Engineer: The starting design is an 86-residue minibinder against a PAS domain-containing protein from Rhodospirillales.

Target: MFDVKQSASAFRDTIKSQPLARLYDYWVSKSRGGRLPSRAQIDPLDVPELLPIIFLVDVAWSRGEPDFRFRLVGSKITEIVGSDPTGRNFSSFYDDANLAPMTELYSRVARHGEPFVNNSSAPFSDKDFVKLARLLLPLSEDGEQVDMILGALVFENV

Starting binder: SVYERFLAKLGYIQEALERWLEEGLITIEHAREVVRWFVDEVDDADDDDDDDDDEDEESRRERRRLKRMAYAMFSELQELARLRRR

Computed backbone of the complex, before any changes:
Amino acid sequence: MFDVKQSASAFRDTIKSQPLARLYDYWVSKSRGGRLPSRAQIDPLDVPELLPIIFLVDVAWSRGEPDFRFRLVGSKITEIVGSDPTGRNFSSFYDDANLAPMTELYSRVARHGEPFVNNSSAPFSDKDFVKLARLLLPLSEDGEQVDMILGALVFENV
Amino acid sequence: SVYERFLAKLGYIQEALERWLEEGLITIEHAREVVRWFVDEVDDADDDDDDDDDEDEESRRERRRLKRMAYAMFSELQELARLRRR
Repeated sequence: MFDVKQSASAFRDTIKSQPLARLYDYWVSKSRGGRLPSRAQIDPLDVPELLPIIFLVDVAWSRGEPDFRFRLVGSKITEIVGSDPTGRNFSSFYDDANLAPMTELYSRVARHGEPFVNNSSAPFSDKDFVKLARLLLPLSEDGEQVDMILGALVFENV
Repeated sequence: SVYERFLAKLGYIQEALERWLEEGLITIEHAREVVRWFVDEVDDADDDDDDDDDEDEESRRERRRLKRMAYAMFSELQELARLRRR
């Protein structure tokens, strides 16, 4: 099991985006006894300025396989994407080229209970690419199984 | 109760957002996001599946009331912010 406190400094150093680093530090601060934070421990009043770039993904487990659905998507994200993915399963939101890679990425976070960060280019519309930095942070009500992923995106115009 | 805890939380949120907006520490758009987060927490409170039968028609009514109260509170914050720009 990922020990949030013990692993924090090594992973933290890989985060270059200041808003993402702040969200990561906040997520670490909510861990008790090295366990993953729960959704209930995340208080929007603690980070109101980050909420526009934050999103939540429900993780539903069936026979050891996770399924993902967007739950809450910040207004900056919906503005850039051009639509609101809230309530949509990944299969209804992502196109054929992105569905498998995104499902694999989120599955790795859900199975290992470990945070993830990278820079990438993603087509959010059929004609444009937007560079982004992505942070994915696992959440768990029981400290064992990931049931939600707290994500954030920082966008760069190209 | 779950309802009473959410009601208290909404009051706390209103007080904090009013103060922070007055002090210029957040924008009205940040306040909107906080309210959206609260509404989602209300929906996440266990029993938001439609197959929860007759378990809690009252619970569903309480959740709808909380959400209406949250948006009404946000509308008041918008008006206060608008008046302060005058």

How does it sit?

Analyst: Every structure and binding effect here is a computed prediction, not a measurement. Binder helix 1 gathers around target L45, while helix 2 supplies most of the interface. There, binder H30, E33 and V34 cover the patch around target P48 and L51, and W37 nestles among target I42, P44, L51, I54, L56 and L72. Binder R36 lies against target L72, and D40 and D44 form salt bridges with target R39 and R71.

Engineer: Binder E33 touches target L51 and P52 and hydrogen-bonds to S75. Is binding up, down or flat after E33->D?

Analyst: Up, in the prediction. D33 keeps target L51 and hydrogen-bonds to both the side chain and backbone of S75. Elsewhere, binder K9 gains a salt bridge to target D43. The shorter acid probably fits the serine better. This becomes the best design so far.

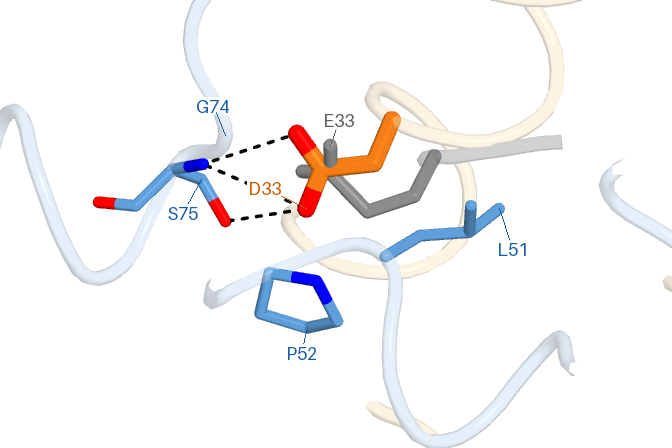
E33->D, with the old side chain gray, the new one orange, and target L51, P52, G74 and S75 blue. In every panel, a dashed line is a polar contact in that particular model; some don't hold up in repeat predictions, and the text doesn't count them.

Engineer: Binder W20 now touches target P48, and H30 meets P48, E49 and P52. Binder R36 rests on target L72 and makes polar contacts with V73, D84 and T86. Does W20->V + H30->Y + R36->T tend to improve or spoil binding?

Analyst: It seems to do neither, as modelled. V20 has no lasting contact, Y30 covers target P48, L51 and P52, and T36 keeps only L72. Either the lost contacts matter little or the tyrosine makes up for them. None of these mutations is kept.

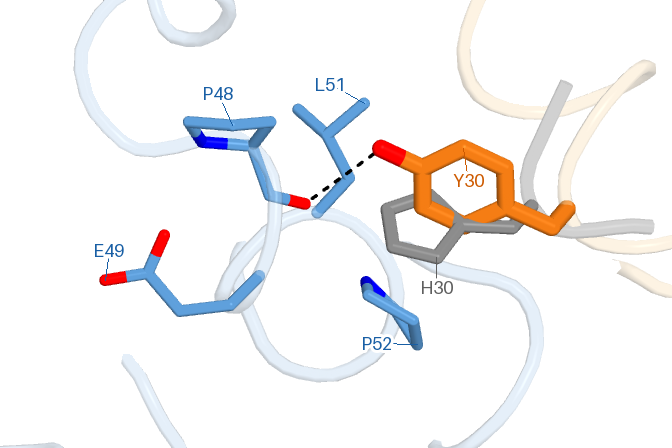
H30->Y beside target P48, E49, L51 and P52.

Engineer: Binder K9 pairs with target D43 and leans on L45. Is K9->W affinity-enhancing, affinity-reducing or neutral?

Analyst: Affinity-reducing, by prediction, so K9 stays. W9 touches target P44 instead, while binder E41 loses that proline and H30 loses its hydrogen bond to the target P48 backbone. The bulky ring may shift how the helices sit, though no single contact clearly explains the result.

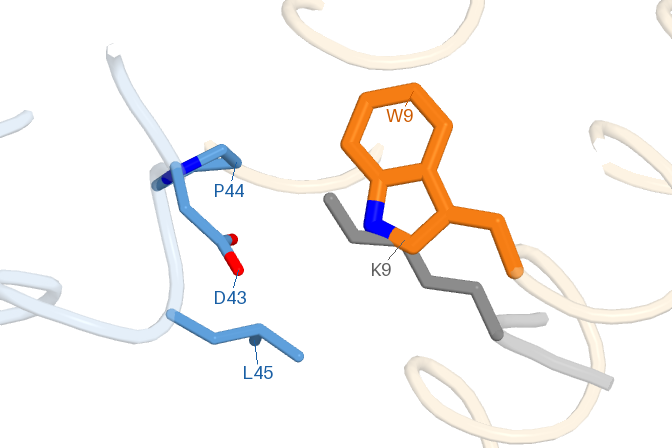
K9->W beside target D43, P44 and L45.

Engineer: Binder F6 has no stable target contact. H30 bonds to the target P48 backbone and touches E49 and P52. Should F6->L + H30->I go into affinity maturation?

Analyst: Yes, it is predicted to boost binding. I30 lies against target P48 and P52, and L6 remains off the interface. Binder W37 gains a backbone hydrogen bond to target R39, while K9 loses its salt bridge. A nonpolar side chain plausibly suits the two proline rings, but the mutations' effects cannot be separated. Both join D33 in the best design so far.

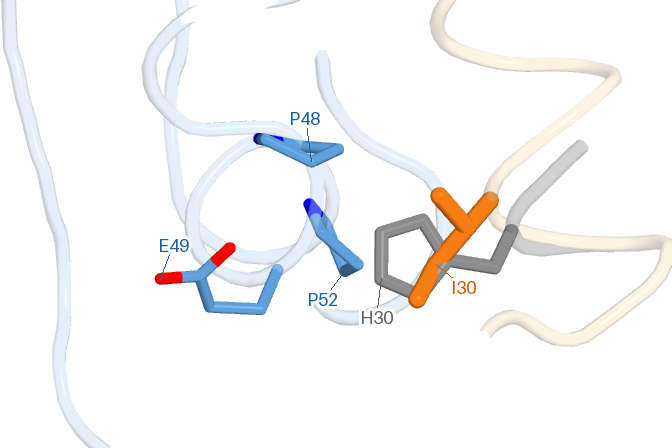
H30->I beside target P48, E49 and P52.

Engineer: Binder I30 sits on those prolines, D33 holds target S75 and touches L51, and V34 also touches L51. Up, down or flat after I30->V + D33->N + V34->T?

Analyst: Computed binding goes down, and the variant is dropped. V30 still reaches both prolines, N33 keeps the bonds to target S75, and T34 meets P44 instead of L51. With so much preserved, the contacts explain little. Reduced nonpolar bulk, the lost charge or a hydroxyl in a greasy patch could each contribute.

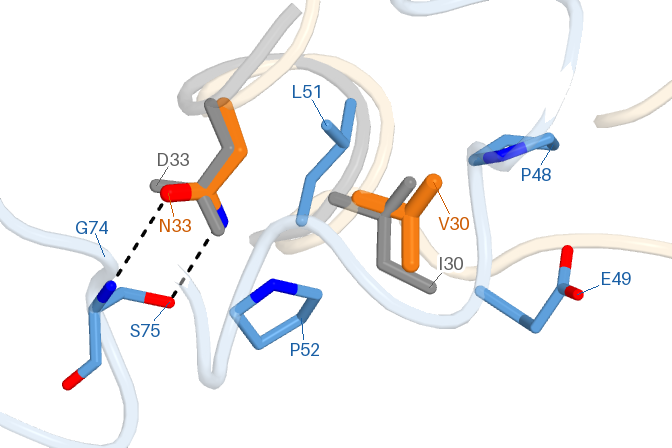
D33->N and I30->V beside target P48, E49, L51, P52, G74 and S75.

Engineer: Binder I30 covers the prolines, R36 contacts target L72, V73, D84 and T86, and D44 pairs with target R71. Does I30->E + R36->K + D44->E improve or spoil binding?

Analyst: It is expected to spoil it, so these are left behind. E30 lies against target P48, E49 and P52. K36 keeps only the bond to the target V73 backbone. E44 retains the salt bridge but comes close to target D58. Placing acids beside target acids is a plausible cost, although no one mutation can be blamed.

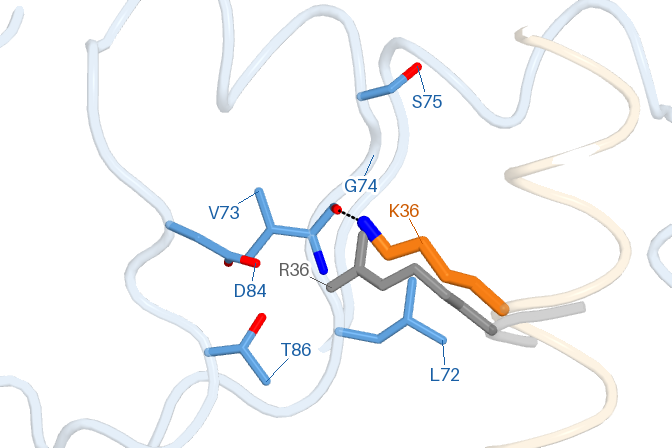
R36->K beside target L72, V73, G74, S75, D84 and T86.

Engineer: Binder V34 rests against target L51. How would you classify V34->F?

Analyst: As affinity-reducing in the prediction. F34 reaches target L45, P48 and L51, but binder I30 loses target P48, and W37 loses its backbone bond to target R39. The ring touches more of the target yet seems to crowd its neighbours out of position. V34 stays.

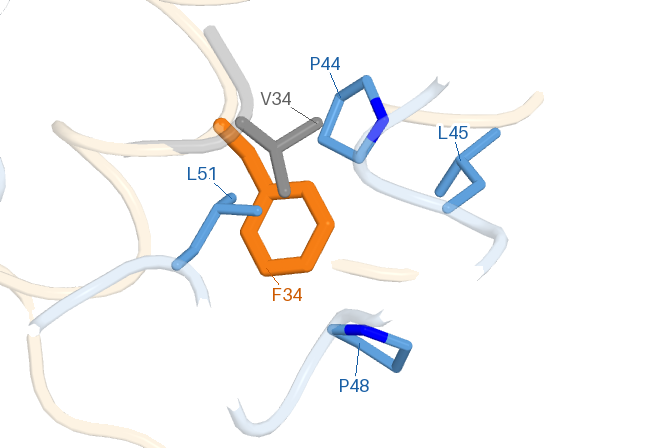
V34->F beside target P44, L45, P48 and L51.

Engineer: Binder D44 has that salt bridge to target R71. Does D44->Q belong in affinity maturation?

Analyst: It is optional, since predicted binding seems unaffected. Q44 lies against target R71 without the charge pairing. This suggests the salt bridge is worth little more than neutral contact, perhaps because water competes for the charges. The best design so far is unchanged.

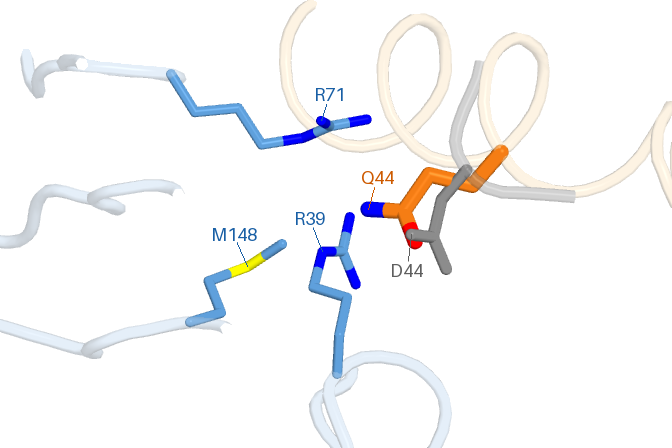
D44->Q beside target R39, R71 and M148.

Engineer: Binder R36 still contacts target L72, V73, D84 and T86. D40 forms salt bridges with target R39 and R71, and D44 with R71. Up, down or flat after R36->A + D40->S + D44->Q?

Analyst: Up, as computed. A36 only grazes target L72. S40 and Q44 both hydrogen-bond to target R39 and lie against R71, and S40 also meets L72. Neutral side chains may fit here while paying less to shed water than charged ones do. D44->Q alone is neutral, so the gain seems to need at least one of its partners. All three are carried forward.

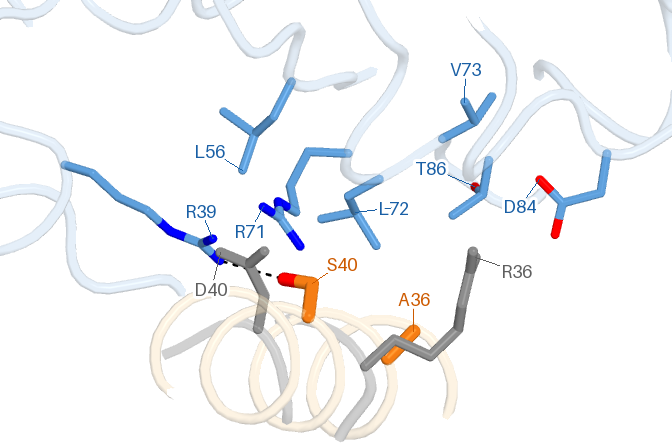
D40->S and R36->A beside target R39, L56, R71, L72, V73, D84 and T86.

Engineer: The binder's own A72 and S75, on helix 3, have no lasting target contact. Does A72->K + S75->R help or harm binding?

Analyst: Neither, according to the prediction. The new side chains do not engage the target either, probably because they are too far away. They are not kept.

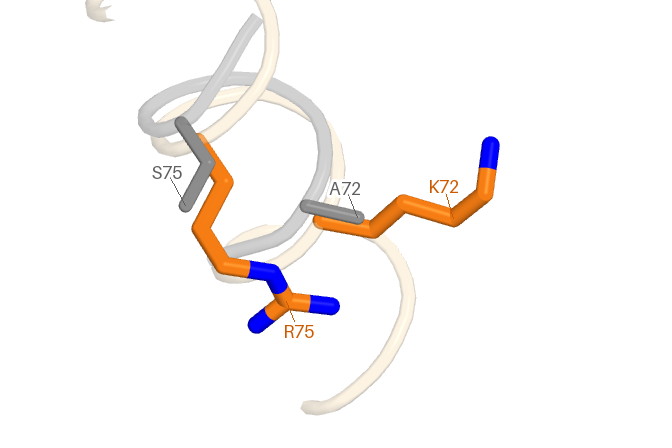
Binder A72->K and S75->R, with no target residue near enough to draw.

Engineer: Neither binder S1, at the chain's start, nor E29, on helix 2, holds on to the target. How does S1->D + E29->Q classify?

Analyst: Neutral for modelled affinity. D1 stays free, Q29 touches target S75, and binder I30 regains target P52. These additions appear too minor to matter, and the variant is set aside.

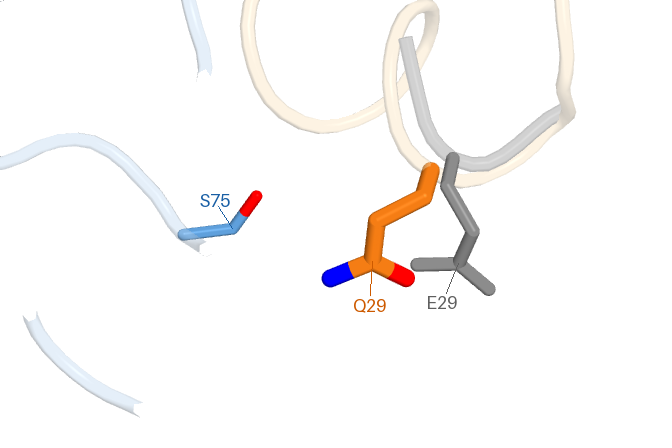
E29->Q beside target S75.

Engineer: Binder R5, E29 and M69, one on each helix, all lack stable target contacts. Should R5->E + E29->Q + M69->E go into maturation?

Analyst: Optional, with predicted binding about the same. Q29 hydrogen-bonds to target S75, while E5 and E69 stay off the interface. Binder D33 already bonds to that serine, so another partner may add little. Nothing is carried forward.

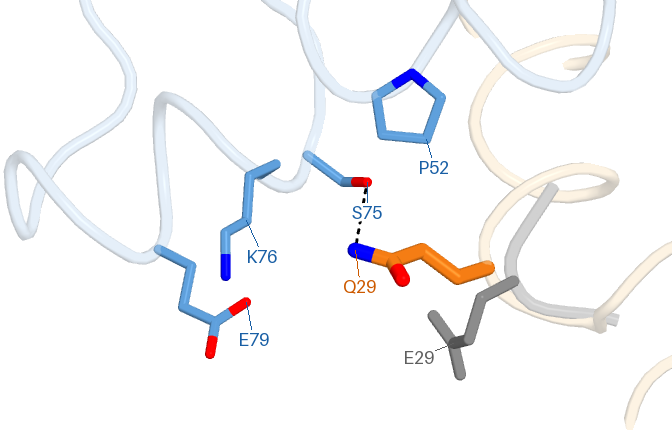
E29->Q beside target P52, S75, K76 and E79.

Engineer: What about E29->Q alone, replacing that unengaged binder glutamate: up, down or flat?

Analyst: Flat, as computed. Q29 just brushes target S75, and binder I30 again picks up target P52. Position 29 looks peripheral, and E29 stays.

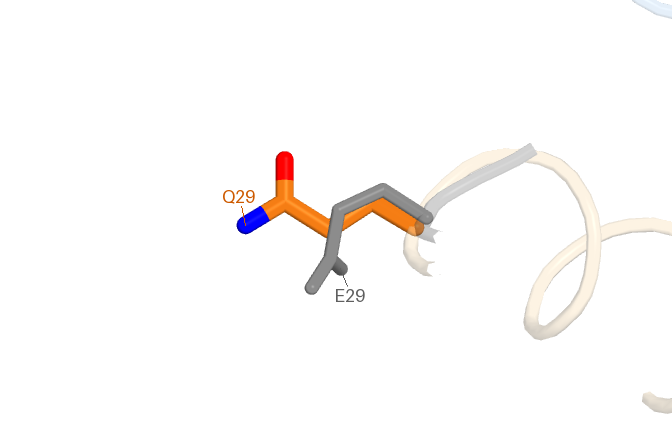
E29->Q, with no target residue close enough to be shown.

Engineer: Binder D54, on helix 3, makes no persistent target contact. Does D54->L improve or spoil binding?

Analyst: It is predicted to do neither. The leucine also finds no partner, presumably because no target surface is within reach. The best design so far keeps D54.

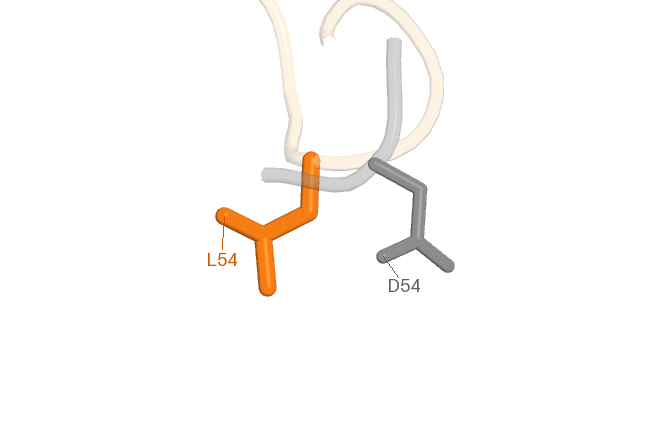
D54->L, with no target residue near enough to appear.

Engineer: Binder D33 bonds to target S75 and touches L51 and P52, and V34 meets target L45 and L51. W37 sits among target I42, P44, L51, L56 and L72, with a backbone bond to R39. Classify D33->T + V34->W + W37->L.

Analyst: Strongly affinity-reducing in the prediction, and it is discarded. No reliable bound arrangement emerges, so new contacts cannot be described. Leucine may underfill the space W37 occupies, tryptophan at 34 may crowd the site as phenylalanine seems to, and threonine may lose the hold on target S75. Their separate shares are unknown.

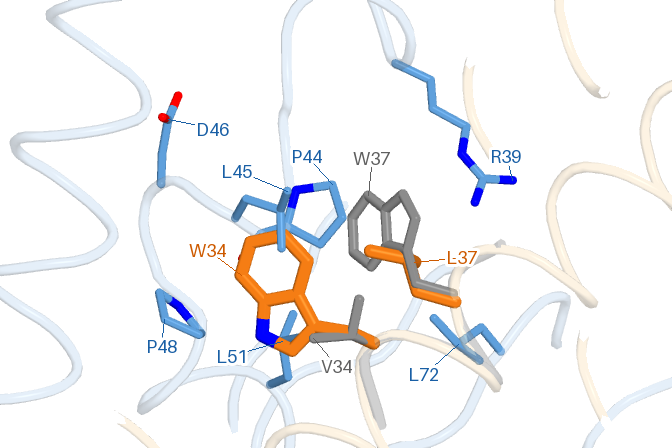
W37->L and V34->W laid onto the earlier design's pose, beside target R39, P44, L45, D46, P48, L51 and L72.

Engineer: Which design is best overall?

Analyst: The one carrying F6->L + H30->I + E33->D + R36->A + D40->S + D44->Q. It is predicted to bind far better than the start, with a confidently modelled interface.

Final binder: SVYERLLAKLGYIQEALERWLEEGLITIEIARDVVAWFVSEVDQADDDDDDDDDEDEESRRERRRLKRMAYAMFSELQELARLRRR

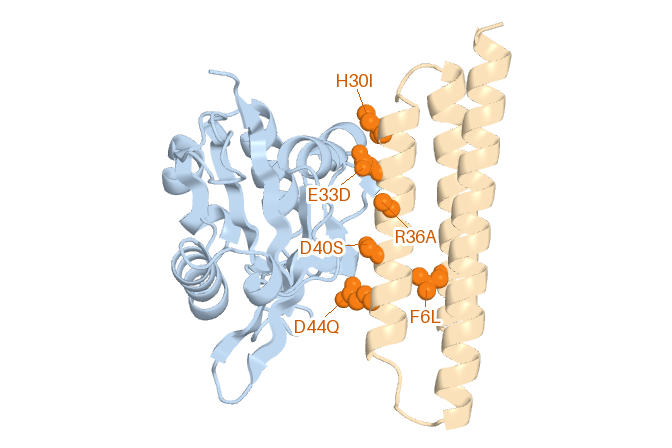
The final complex, with the target pale blue, the binder pale orange, and side chains that differ from the start as orange spheres.

Engineer: What does this target want from a binder?

Analyst: The predictions favor an interface carried by helix 2, with a closely fitted nonpolar centre. That means isoleucine at binder position 30 against target P48, a compact valine at 34 against L45 and L51, and tryptophan at 37 among I42, P44, L51, L56 and L72. The case for W37 rests mainly on its contacts, since it is never changed alone.

Around that centre, they favor a short acid at binder position 33 to hydrogen-bond with target S75. As a group, they also favor alanine at 36 with neutral polar serine at 40 and glutamine at 44, the latter two facing target R39 and R71. Binder Y12 and W20 add cover over target L45, and binder D47 pairs with target R69 and R71.

They disfavor bulky aromatics at binder positions 9 and 34, along with the combinations that bring acids near target E49 and D58, swap 30, 33 and 34 for close analogues, or move the tryptophan from 37 to 34. The mutations at binder position 29 and on helix 3 leave predicted binding about where it is.